The site on this target, the bacterial TrpR-like protein YerC/YecD, poses a problem of mixed chemistry. Its helices set acidic side chains among arginines and leucines, while its loops offer backbone groups. An antibody Fv has to accommodate charge, hydrogen bonding and nonpolar packing within one footprint.

Target sequence: MESYSSKLRSAEADALFDAILSLRSREECYRFFEDICTIAELKSIAQRWDVACKLDDGVTYQEIAQQLSASTATISRVNRCLSYGAGGYRLLLDRKRENEEGR

Starting design: VH: QVQLVQSGPEVKKPGASVKVSCKASGYTFTRYAISWVRQAPGQGLEWLGWIYAKNGITNYAQKFQGRVTMTTDTSTSTASMELRSLRSDDTAVYYCARDIGAVIPDTGRIAGSYFAPWGQGTLVTVSS VL: DIQMTQSPVSLSASVGDRVTITCRASQSIGLNLNWYQQKPGRAPKLLIYYASLLATGGPSRFSGRGSETEFSLTISSLQPEDFATYYCQQSYSEPWTFGQGTKLEIK

Co-folded model of the target and the binder:
């Protein structure tokens, strides 16, 4: 089924995502991402996710920048992805909201 | 379960105002905007605007700017939409819907919007 | 304002058929397109968001595809409960706008 067709699709990316999908715990995530990312890369990815969460909570750019020491350029880029991107943020943020509301 | 329950049908004369209410339950009211959408008999859907329950920020469609006011009461988890200076072509079913997406105060827009769930609808009839 | 044009306006089909409904945007809207189902006398119900993501609890026979200006909703094997009117809606830029609807009727 071809519900979403990425322009970035490749055998290499498919293999990476299969590996990511096989992770079973937060500990395994730390082990894998510490090996595949530099410290700076992992911190940057984690910051982008935290910014997305704050935006999803209706927090202003000024407050996000203060709380996370994030640049407004980073915050604006995350907002652009949240608004016009591939839907990846929306998908996981919706799951996060549902988990927080209780099931 | 998440529910939006709207006030009952209204019959109004041209020039009057109508206020439709929408009571939310089953979720954290202040985390989401409420959008209002109407449907004239036998017609499609038309968006009127949204209000963010957290802080009352609104975004009205230009067509309704000046005639519509949206409010929320967080103590009762209720959103309201008032449409003034009614005309016969305002006859429609008015829906509230929970607007899923991030309200971005800095731009006044919602990122990643879609509507789930919708209220049951409120028929507003404008006739002389 | 972004105009959304659906086709066909009306469609007759039999239970078990594969049905495809299309939606065209007057400008690129990326993936910011949602699909709703509306049965007579009822409120619309979300089926698909962000062009291709199935709403929670939605039947797997529904799928969405497309990007930019051209989108489609496909029902792989039509069921009796699928006879309804279907609306696309862009969420790229306020005012959010809907297609005129596609009424799916039993043949």
């Amino acid at each position: 089924m071809e519900s979403y067709s990425s322009k970035l699709r490749s055998a290499e990316a498919d293999a990476l995502f299969d590996a990511i999908l096989s992770l079973r715990s937060r500990e395994e995530c730390y082990r894998f991402f510490e090996d595949i990312c530099t410290i700076a890369e992992l911190k940057s990815i984690a910051q982008r996710w935290d910014v997305a969460c704050k935006l999803d909570d209706g927090v202003t750019y000024q407050e996000i920048a203060q709380q996370l020491s994030a640049s407004t350029a980073t915050i604006s880029r995350v907002n652009r992805c949240l608004s016009y991107g591939a839907g990846g943020y929306r998908l996981l943020l919706d799951r996060k909201r549902e988990n927080e509301e209780g099931r | 379960q998440v529910q939006l329950v709207q006030s009952g049908p209204e019959v109004k004369k041209p020039g009057a105002s109508v206020k439709v209410s929408c009571k939310a339950s089953g979720y954290t009211f202040t985390r989401y905007a409420i959008s209002w959408v109407r449907q004239a008999p036998g017609q499609g859907l038309e968006w009127l605007g949204w209000i963010y329950a957290k802080n009352g920020i609104t975004n009205y469609a230009q067509k309704f700017q000046g005639r519509v006011t949206m409010t929320t009461d967080t103590s009762t988890s209720t959103a309201s939409m008032e449409l003034r200076s009614l005309r016969s072509d305002d006859t429609a079913v008015y829906y509230c819907a929970r607007d899923i997406g991030a309200v971005i105060p800095d731009t006044g827009r919602i990122a990643g919007s879609y509507f789930a769930p919708w209220g049951q609808g409120t028929l507003v009839t404008v006739s002389s | 304002d972004i105009q959304m044009t659906q086709s066909p306006v009306s469609l007759s089909a039999s239970v078990g058929d594969r049905v495809t409904i299309t939606c065209r945007a007057s400008q690129s809207i990326g993936l910011n397109l949602n699909w709703y189902q509306q049965k007579p006398g009822r409120a619309p119900k979300l089926l698909i968001y962000y062009a291709s993501l199935l709403a929670t609890g939605g039947p797997s026979r529904f799928s969405g595809r497309g990007s930019e200006t051209e989108f489609s909703l496909t029902i792989s094997s039509l069921q009796p409960e699928d006879f309804a009117t279907y609306y696309c809606q862009q969420s790229y830029s306020e005012p959010w706008t809907f297609g005129q609807g596609t009424k799916l009727e039993i043949k």

All structures and binding effects here are computed, not measured, and may be mistaken. Numbering is sequential along each chain rather than by an antibody scheme. Binder residues are marked heavy or light, and unmarked residues belong to the target. The first running best is the starting design.

## Step 1: Two arginines

If we introduce heavy N55R + light Y49R, should we expect the binder to improve?

Prediction: Yes, improvement is expected. In CDR-H2, heavy N55 has no lasting contact, whereas arginine forms a salt bridge with E63 and a hydrogen bond to the G58 backbone. In the framework, light Y49 only grazes R90, L91 and D94, whereas arginine pairs with D94. Both long, positive side chains reach an acid, which plausibly explains the gain. Both edits carry forward.

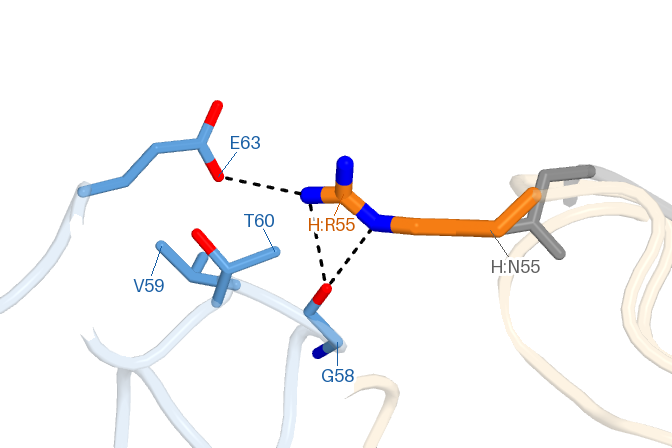
Heavy N55R near G58, T60 and E63, with the old side chain gray, the new one orange and target residues blue. Only one of the repeated predictions is pictured each time, with dashes for its possible hydrogen bonds; the discussion ignores those that don't recur across predictions.

## Step 2: Lysine and phenylalanine

Does heavy R55K + light L31F disrupt the association with the target?

Prediction: Yes, association weakens. Lysine keeps the charge but holds neither E63 nor G58, perhaps because it lacks arginine's reach and multiple hydrogen-bond donors. Neighbouring heavy K54 also loses the D57 backbone. In CDR-L1, light F31 rests against Y4 and A86 just as leucine does. The running best stays.

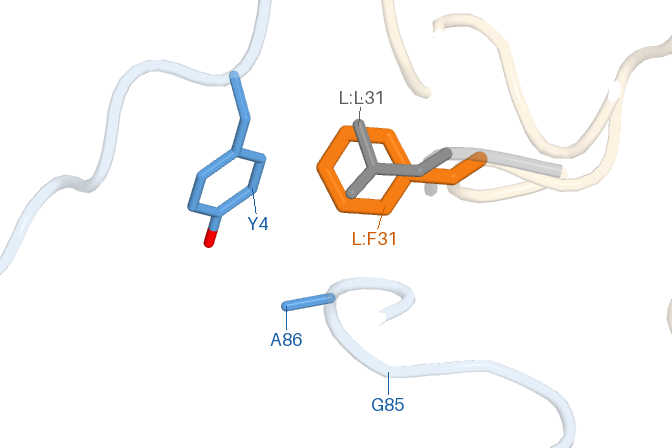
Light L31F beside Y4, G85 and A86.

## Step 3: Larger aliphatic groups

Does heavy V103I + light S52L improve affinity for the target?

Prediction: No, affinity drops. At heavy 103 in CDR-H3, isoleucine only brushes L55 and G58, as valine does. At light 52 in CDR-L2, leucine trades serine's contact with S3 for one with Y4. These contacts do not explain the decline. Neither edit is kept.

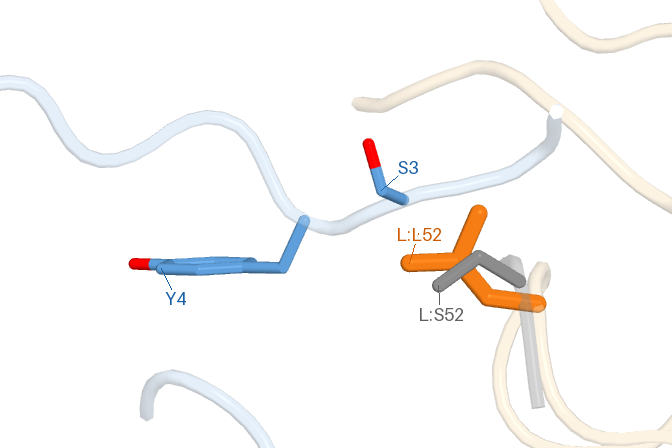
Light S52L beside S3 and Y4.

## Step 4: Three loops

Does the heavy T28K + heavy D106G + light L31I variant bind more tightly than the running best?

Prediction: No, far less tightly. The pose shifts. In CDR-H1, heavy K28 loses threonine's hydrogen bonds to E101, despite its complementary charge. In CDR-H3, heavy G106 gives up aspartate's packing against T60 and Y61 and its bond to the Y61 backbone. Light I31 leaves Y4 and A86 and merely skims G85 and G87. With three anchors gone together, none can be blamed alone.

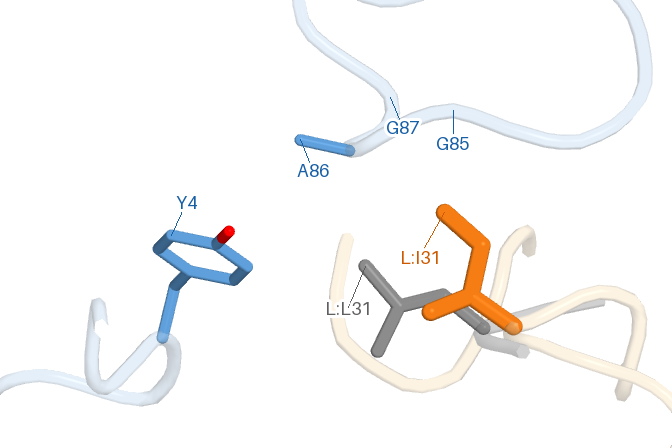
Light L31I near Y4, G85, A86 and G87.

## Step 5: The CDR-H3 glycines

Would heavy G101S + heavy G112N be preferred over the running best for engaging the target?

Prediction: No, the running best binds far better. The variant has no reliable modelled pose. In the running best, heavy G101 bonds through its backbone to R97, and heavy G112 lies lightly against L82, S83 and R90. Glycine permits tight spacing and unusual backbone angles, so added side chains may crowd or reshape the loop.

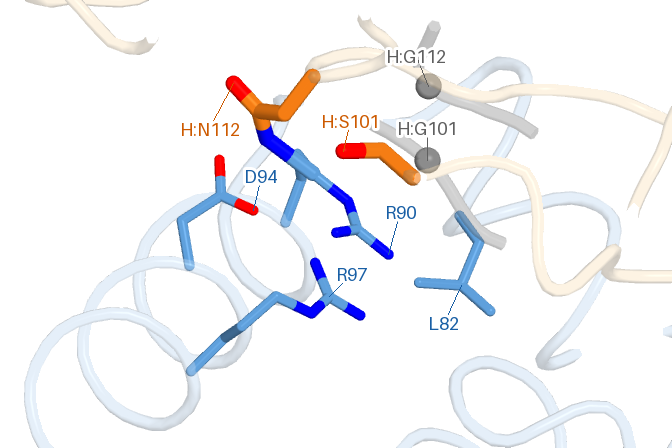
Heavy G101S + heavy G112N near L82, R90, D94 and R97.

## Step 6: Two tyrosines and an isoleucine

If we introduce heavy Y52F + heavy I104L + light Y50D, should we expect improvement?

Prediction: No, expect a large decline. No convincing pose emerges. Before the edits, heavy Y52 in CDR-H2 grazes D57 and G58, and heavy I104 in CDR-H3 nestles against L55 and N79. Light Y50 in CDR-L2 covers G85, A86 and G87 and bonds to the G85 backbone. Swapping that ring for a short acid is the most drastic change, but its effect is not isolated.

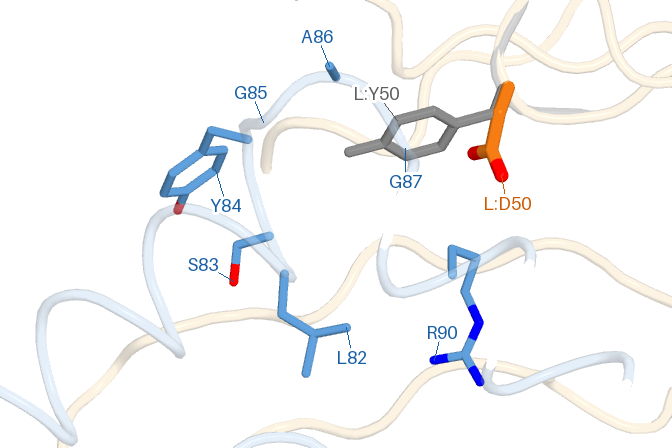
Light Y50D, overlaid on the earlier design's pose, near the stretch from L82 to G87 and R90.

## Step 7: Glutamate and valine

Does heavy Y32E + heavy R55V disrupt the association?

Prediction: Yes, association is severely disrupted. The variant cannot be placed with confidence. Heavy Y32 in CDR-H1 ordinarily leans on R97. Glutamate might pair with that arginine, but it removes the ring and adds negative charge to an acid-rich area. Valine at heavy 55 cannot supply arginine's salt bridge to E63 or its side-chain hydrogen bonds.

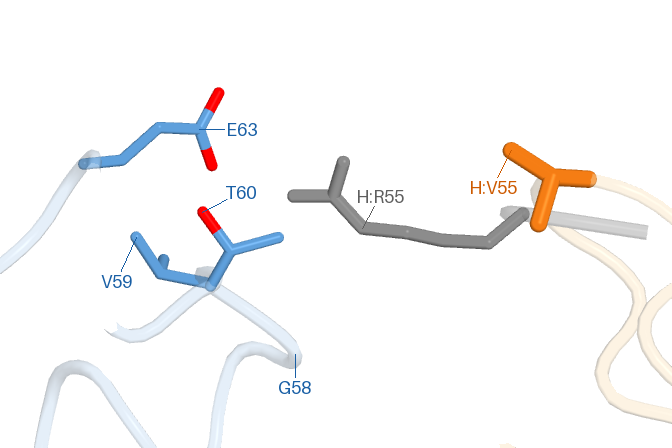
Heavy R55V, overlaid on the earlier design's pose, near G58, T60 and E63.

## Step 8: Neighbours in CDR-L1

Does light L31G + light N32D improve affinity?

Prediction: No, affinity drops sharply. The modelled pose is unreliable. Glycine removes the leucine side chain that sits against Y4 and A86. Light N32 bonds to the S83 backbone, and if it does so as a donor, a charged aspartate could not take its place.

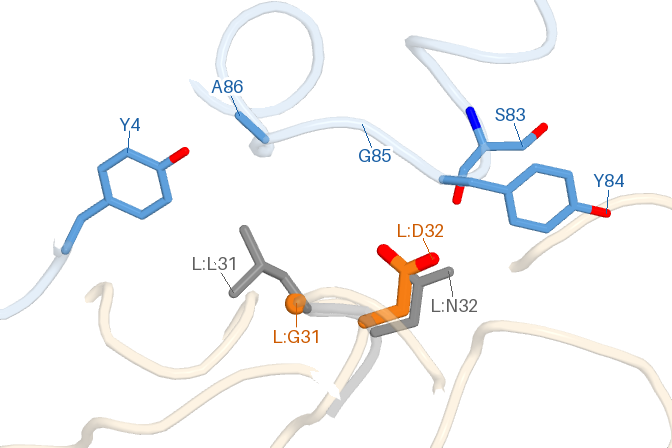
Light L31G + light N32D, overlaid on the earlier design's pose, near Y4, S83 and A86.

## Step 9: Tyrosine and methionine

Does the heavy I100Y + light L53M variant bind more tightly than the running best?

Prediction: Yes, more tightly. In CDR-H3, heavy I100 hardly reaches D94 and R97. Tyrosine lies against both and makes a backbone hydrogen bond to R97, while heavy G101 loses its own. In CDR-L2, light M53 keeps leucine's contact with L91 and adds G87. Meanwhile E101 exchanges bonds with heavy T28 and heavy R31 for bonds with heavy Y32 and heavy R98. A broad ring and a flexible chain may fill the interface better. Both edits carry forward.

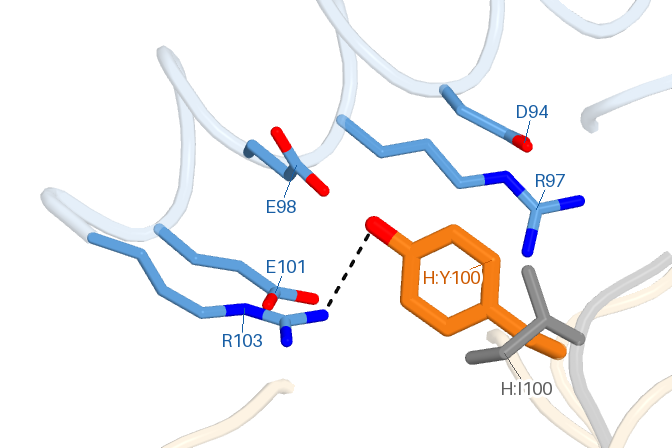
Heavy I100Y near D94, R97, E98 and E101.

## Step 10: Smaller polar residues

Would heavy Y52S + heavy R98N be preferred over the running best?

Prediction: No, the running best binds much better. No dependable pose is found. Asparagine cannot preserve the salt bridge from heavy R98, at the base of CDR-H3, to E101. Heavy Y52 makes only glancing contact with D57 and G58, though its ring might support the binder's loops in a way serine cannot.

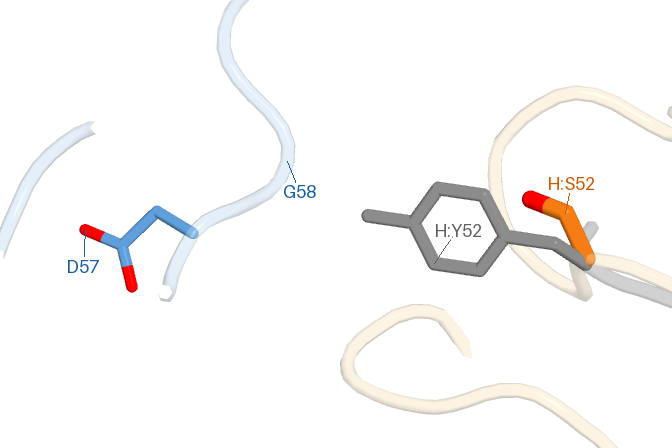
Heavy Y52S, overlaid on the earlier design's pose, near D57 and G58.

## Step 11: Around the C-terminal region

If we introduce heavy Y114H + heavy A116D + light T56Y, should we expect improvement?

Prediction: Yes, expect improvement. In CDR-L2, light T56 hydrogen-bonds to E98, whereas tyrosine spreads against E98 and R103. In CDR-H3, heavy H114 gives up tyrosine's hydrogen bond and packing with D94, keeping only a faint contact. Heavy D116 just reaches R103, where alanine has no stable partner. The new aromatic surface may outweigh the lost bonds, but the credit is shared. All three edits carry forward.

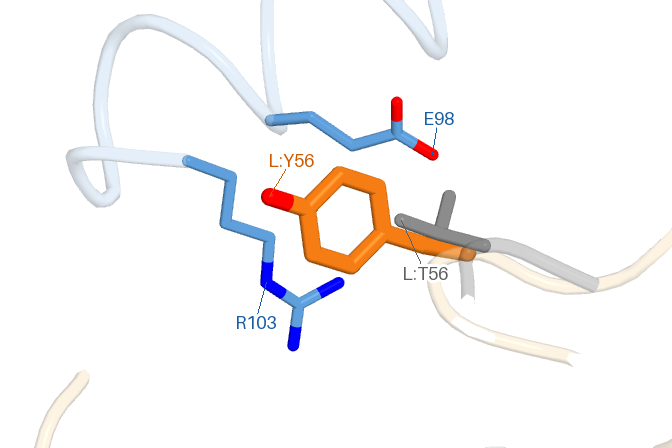
Light T56Y beside E98 and R103.

## Step 12: A ring and a longer amide

Does heavy A102F + light N32Q disrupt the association?

Prediction: Yes, association is strongly disrupted. In CDR-H3, heavy F102 keeps alanine's contact with D56 and adds L82 and R90, but heavy I104 comes away from L55. Light Q32 retains asparagine's bond to the S83 backbone. The ring may wedge the loop out of place, so extra contacts need not mean a better fit. The running best stays.

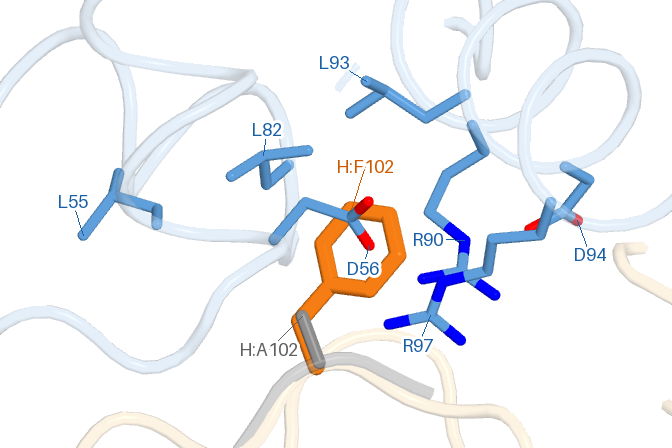
Heavy A102F among L55, D56, L82 and R90.

## Step 13: Revisiting CDR-L2

Does light M53L + light Y56T improve affinity?

Prediction: No, affinity drops. Both edits restore starting residues. Light L53 holds L91 but loses G87. Light T56 still touches E98 and R103 and even regains its hydrogen bond to E98. The decline suggests that the coverage given by methionine, tyrosine or both is worth more than that bond, and both remain.

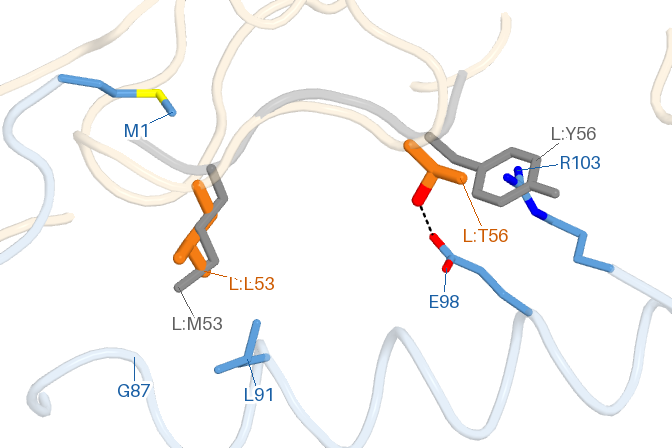
Light Y56T + light M53L near G87, L91, E98 and R103.

## Step 14: Serine and lysine

Does the light L31S + light Y50K variant bind more tightly than the running best?

Prediction: No, much less tightly. Small, polar light S31 loses leucine's hold on Y4 and A86. Light Y50 has no persistent target contact in the current running best, and lysine there gains one with G87 but finds no salt bridge. The lost nonpolar packing is a plausible cause.

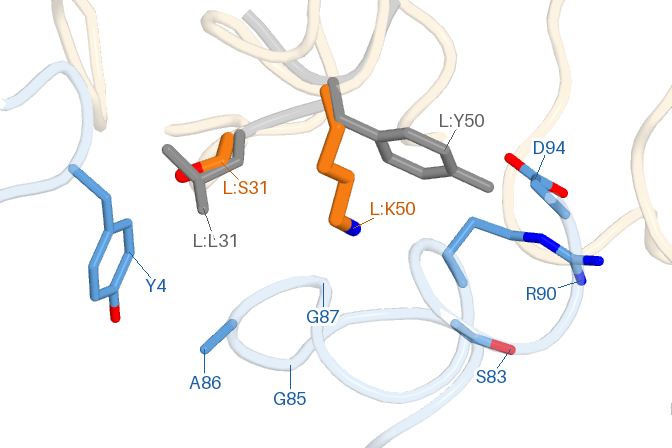
Light Y50K + light L31S near Y4, A86 and G87.

## Step 15: Threonine and tyrosine

Would heavy R55T + heavy A111Y be preferred over the running best?

Prediction: No, the running best binds far better. Short, neutral heavy T55 loses E63 and G58, and heavy K54 releases the D57 backbone. In CDR-H3, heavy A111 fits against L82 and S83, whereas tyrosine lies against S83 and Y84. Heavy I104 also loses N79, hinting that the larger residue displaces the loop.

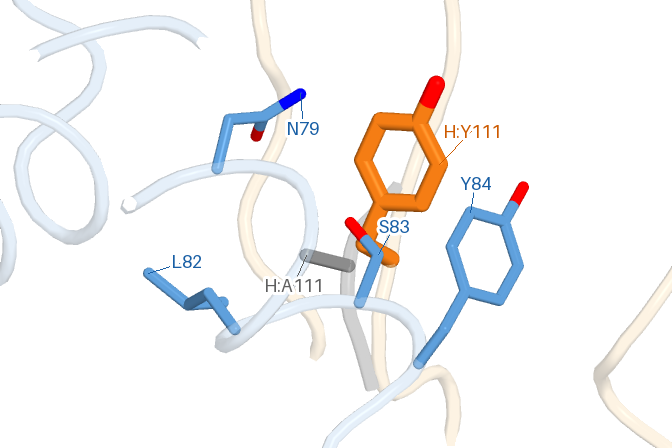
Heavy A111Y near N79, L82, S83 and Y84.

## Step 16: Light-chain charge

If we introduce light L31E + light R49Y, should we expect improvement?

Prediction: No, expect a steep decline. Light E31 loses the packing against Y4 and A86, a patch with no positive charge to reward an acid. Light Y49 loses arginine's salt bridge and packing with D94. The contacts from light N32 to S83 and light M53 to L91 also vanish, suggesting that the light chain loosens more broadly.

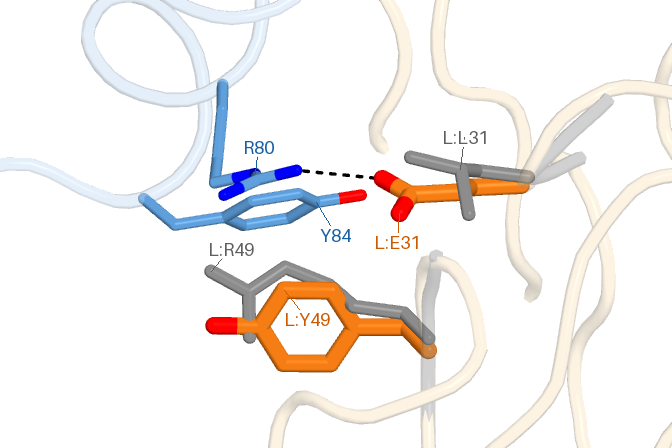
Light L31E + light R49Y, with the old binder overlaid on the new pose, and R80 and Y84 drawn.

## Step 17: Two CDR-H3 positions

Does heavy Y100T + heavy G112N disrupt the association?

Prediction: Yes, association weakens. Heavy T100 keeps the backbone bond to R97 but loses the ring's packing against D94 and R97 and its bond to the E98 backbone. Heavy N112 presses on R90, which glycine only brushes. Because asparagine is accommodated here, heavy G101S becomes the likelier problem in step 5, although the background has changed.

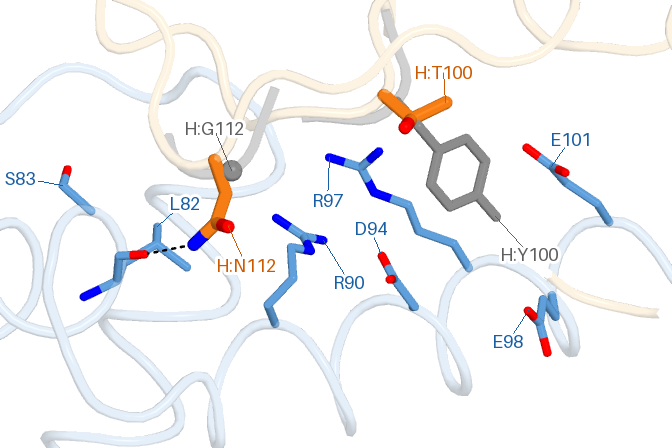
Heavy Y100T + heavy G112N near R90, D94, R97 and E98.

## Step 18: Two amides and a leucine

Does heavy R31Q + heavy G112L + light S52N improve affinity?

Prediction: No, affinity drops. In CDR-H1, heavy Q31 removes a positive charge close to R97, but gives up salt bridges with D56 and D57 for a bond to the D56 backbone and packing against D57. Heavy L112 and light N52 firm up faint contacts with R90 and S3, respectively. Light L31 and light N32 lose their contacts, while light Y50 bonds to the Y84 backbone. The losses apparently outweigh the gains.

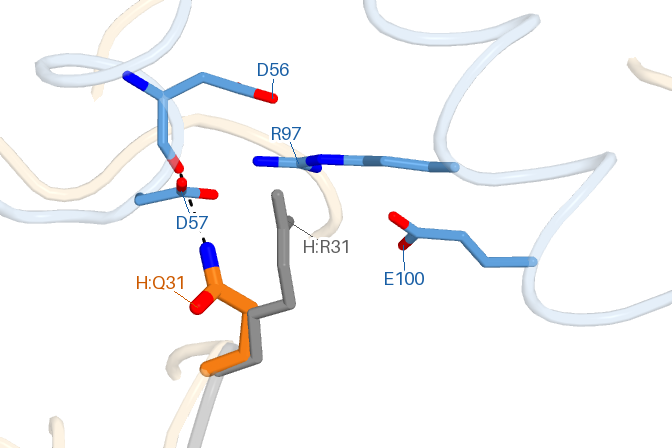
Heavy R31Q near D56, D57, R97 and E100.

## What the target wants

The overall best is the step 11 design, carrying heavy N55R + I100Y + Y114H + A116D and light Y49R + L53M + T56Y. It is predicted to bind far better than the start, with a confidently modelled interface.

Final design: VH: QVQLVQSGPEVKKPGASVKVSCKASGYTFTRYAISWVRQAPGQGLEWLGWIYAKRGITNYAQKFQGRVTMTTDTSTSTASMELRSLRSDDTAVYYCARDYGAVIPDTGRIAGSHFDPWGQGTLVTVSS VL: DIQMTQSPVSLSASVGDRVTITCRASQSIGLNLNWYQQKPGRAPKLLIRYASMLAYGGPSRFSGRGSETEFSLTISSLQPEDFATYYCQQSYSEPWTFGQGTKLEIK

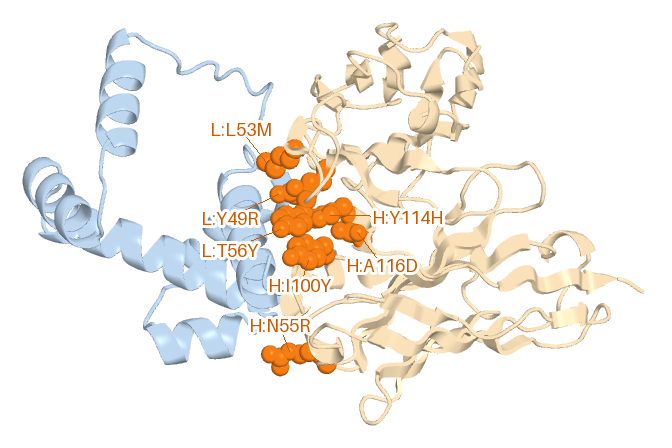
The final complex, with the target pale blue, the binder pale orange and side chains that differ from the start as orange spheres.

Every step combines edits, so preferences at single positions are inferences. The predictions favor arginines facing the target's acids: heavy R31 at D56 and D57, heavy R55 at E63, heavy R98 at E101 and light R49 at D94. They favor tyrosines along the C-terminal region, with heavy Y32 and heavy Y100 against R97 and light Y56 against E98 and R103.

Nonpolar packing is favored from light L31 at Y4 and A86, light M53 at G87 and L91, and heavy I104 at L55 and N79. Heavy D106 and light N32 supply polar side chains for the backbones of Y61 and S83.

The predictions favor keeping heavy G101, A102, A111 and G112 small. They argue against bulk at those positions, against small or charged residues at light 31, and against replacing the arginines, even with lysine at heavy 55.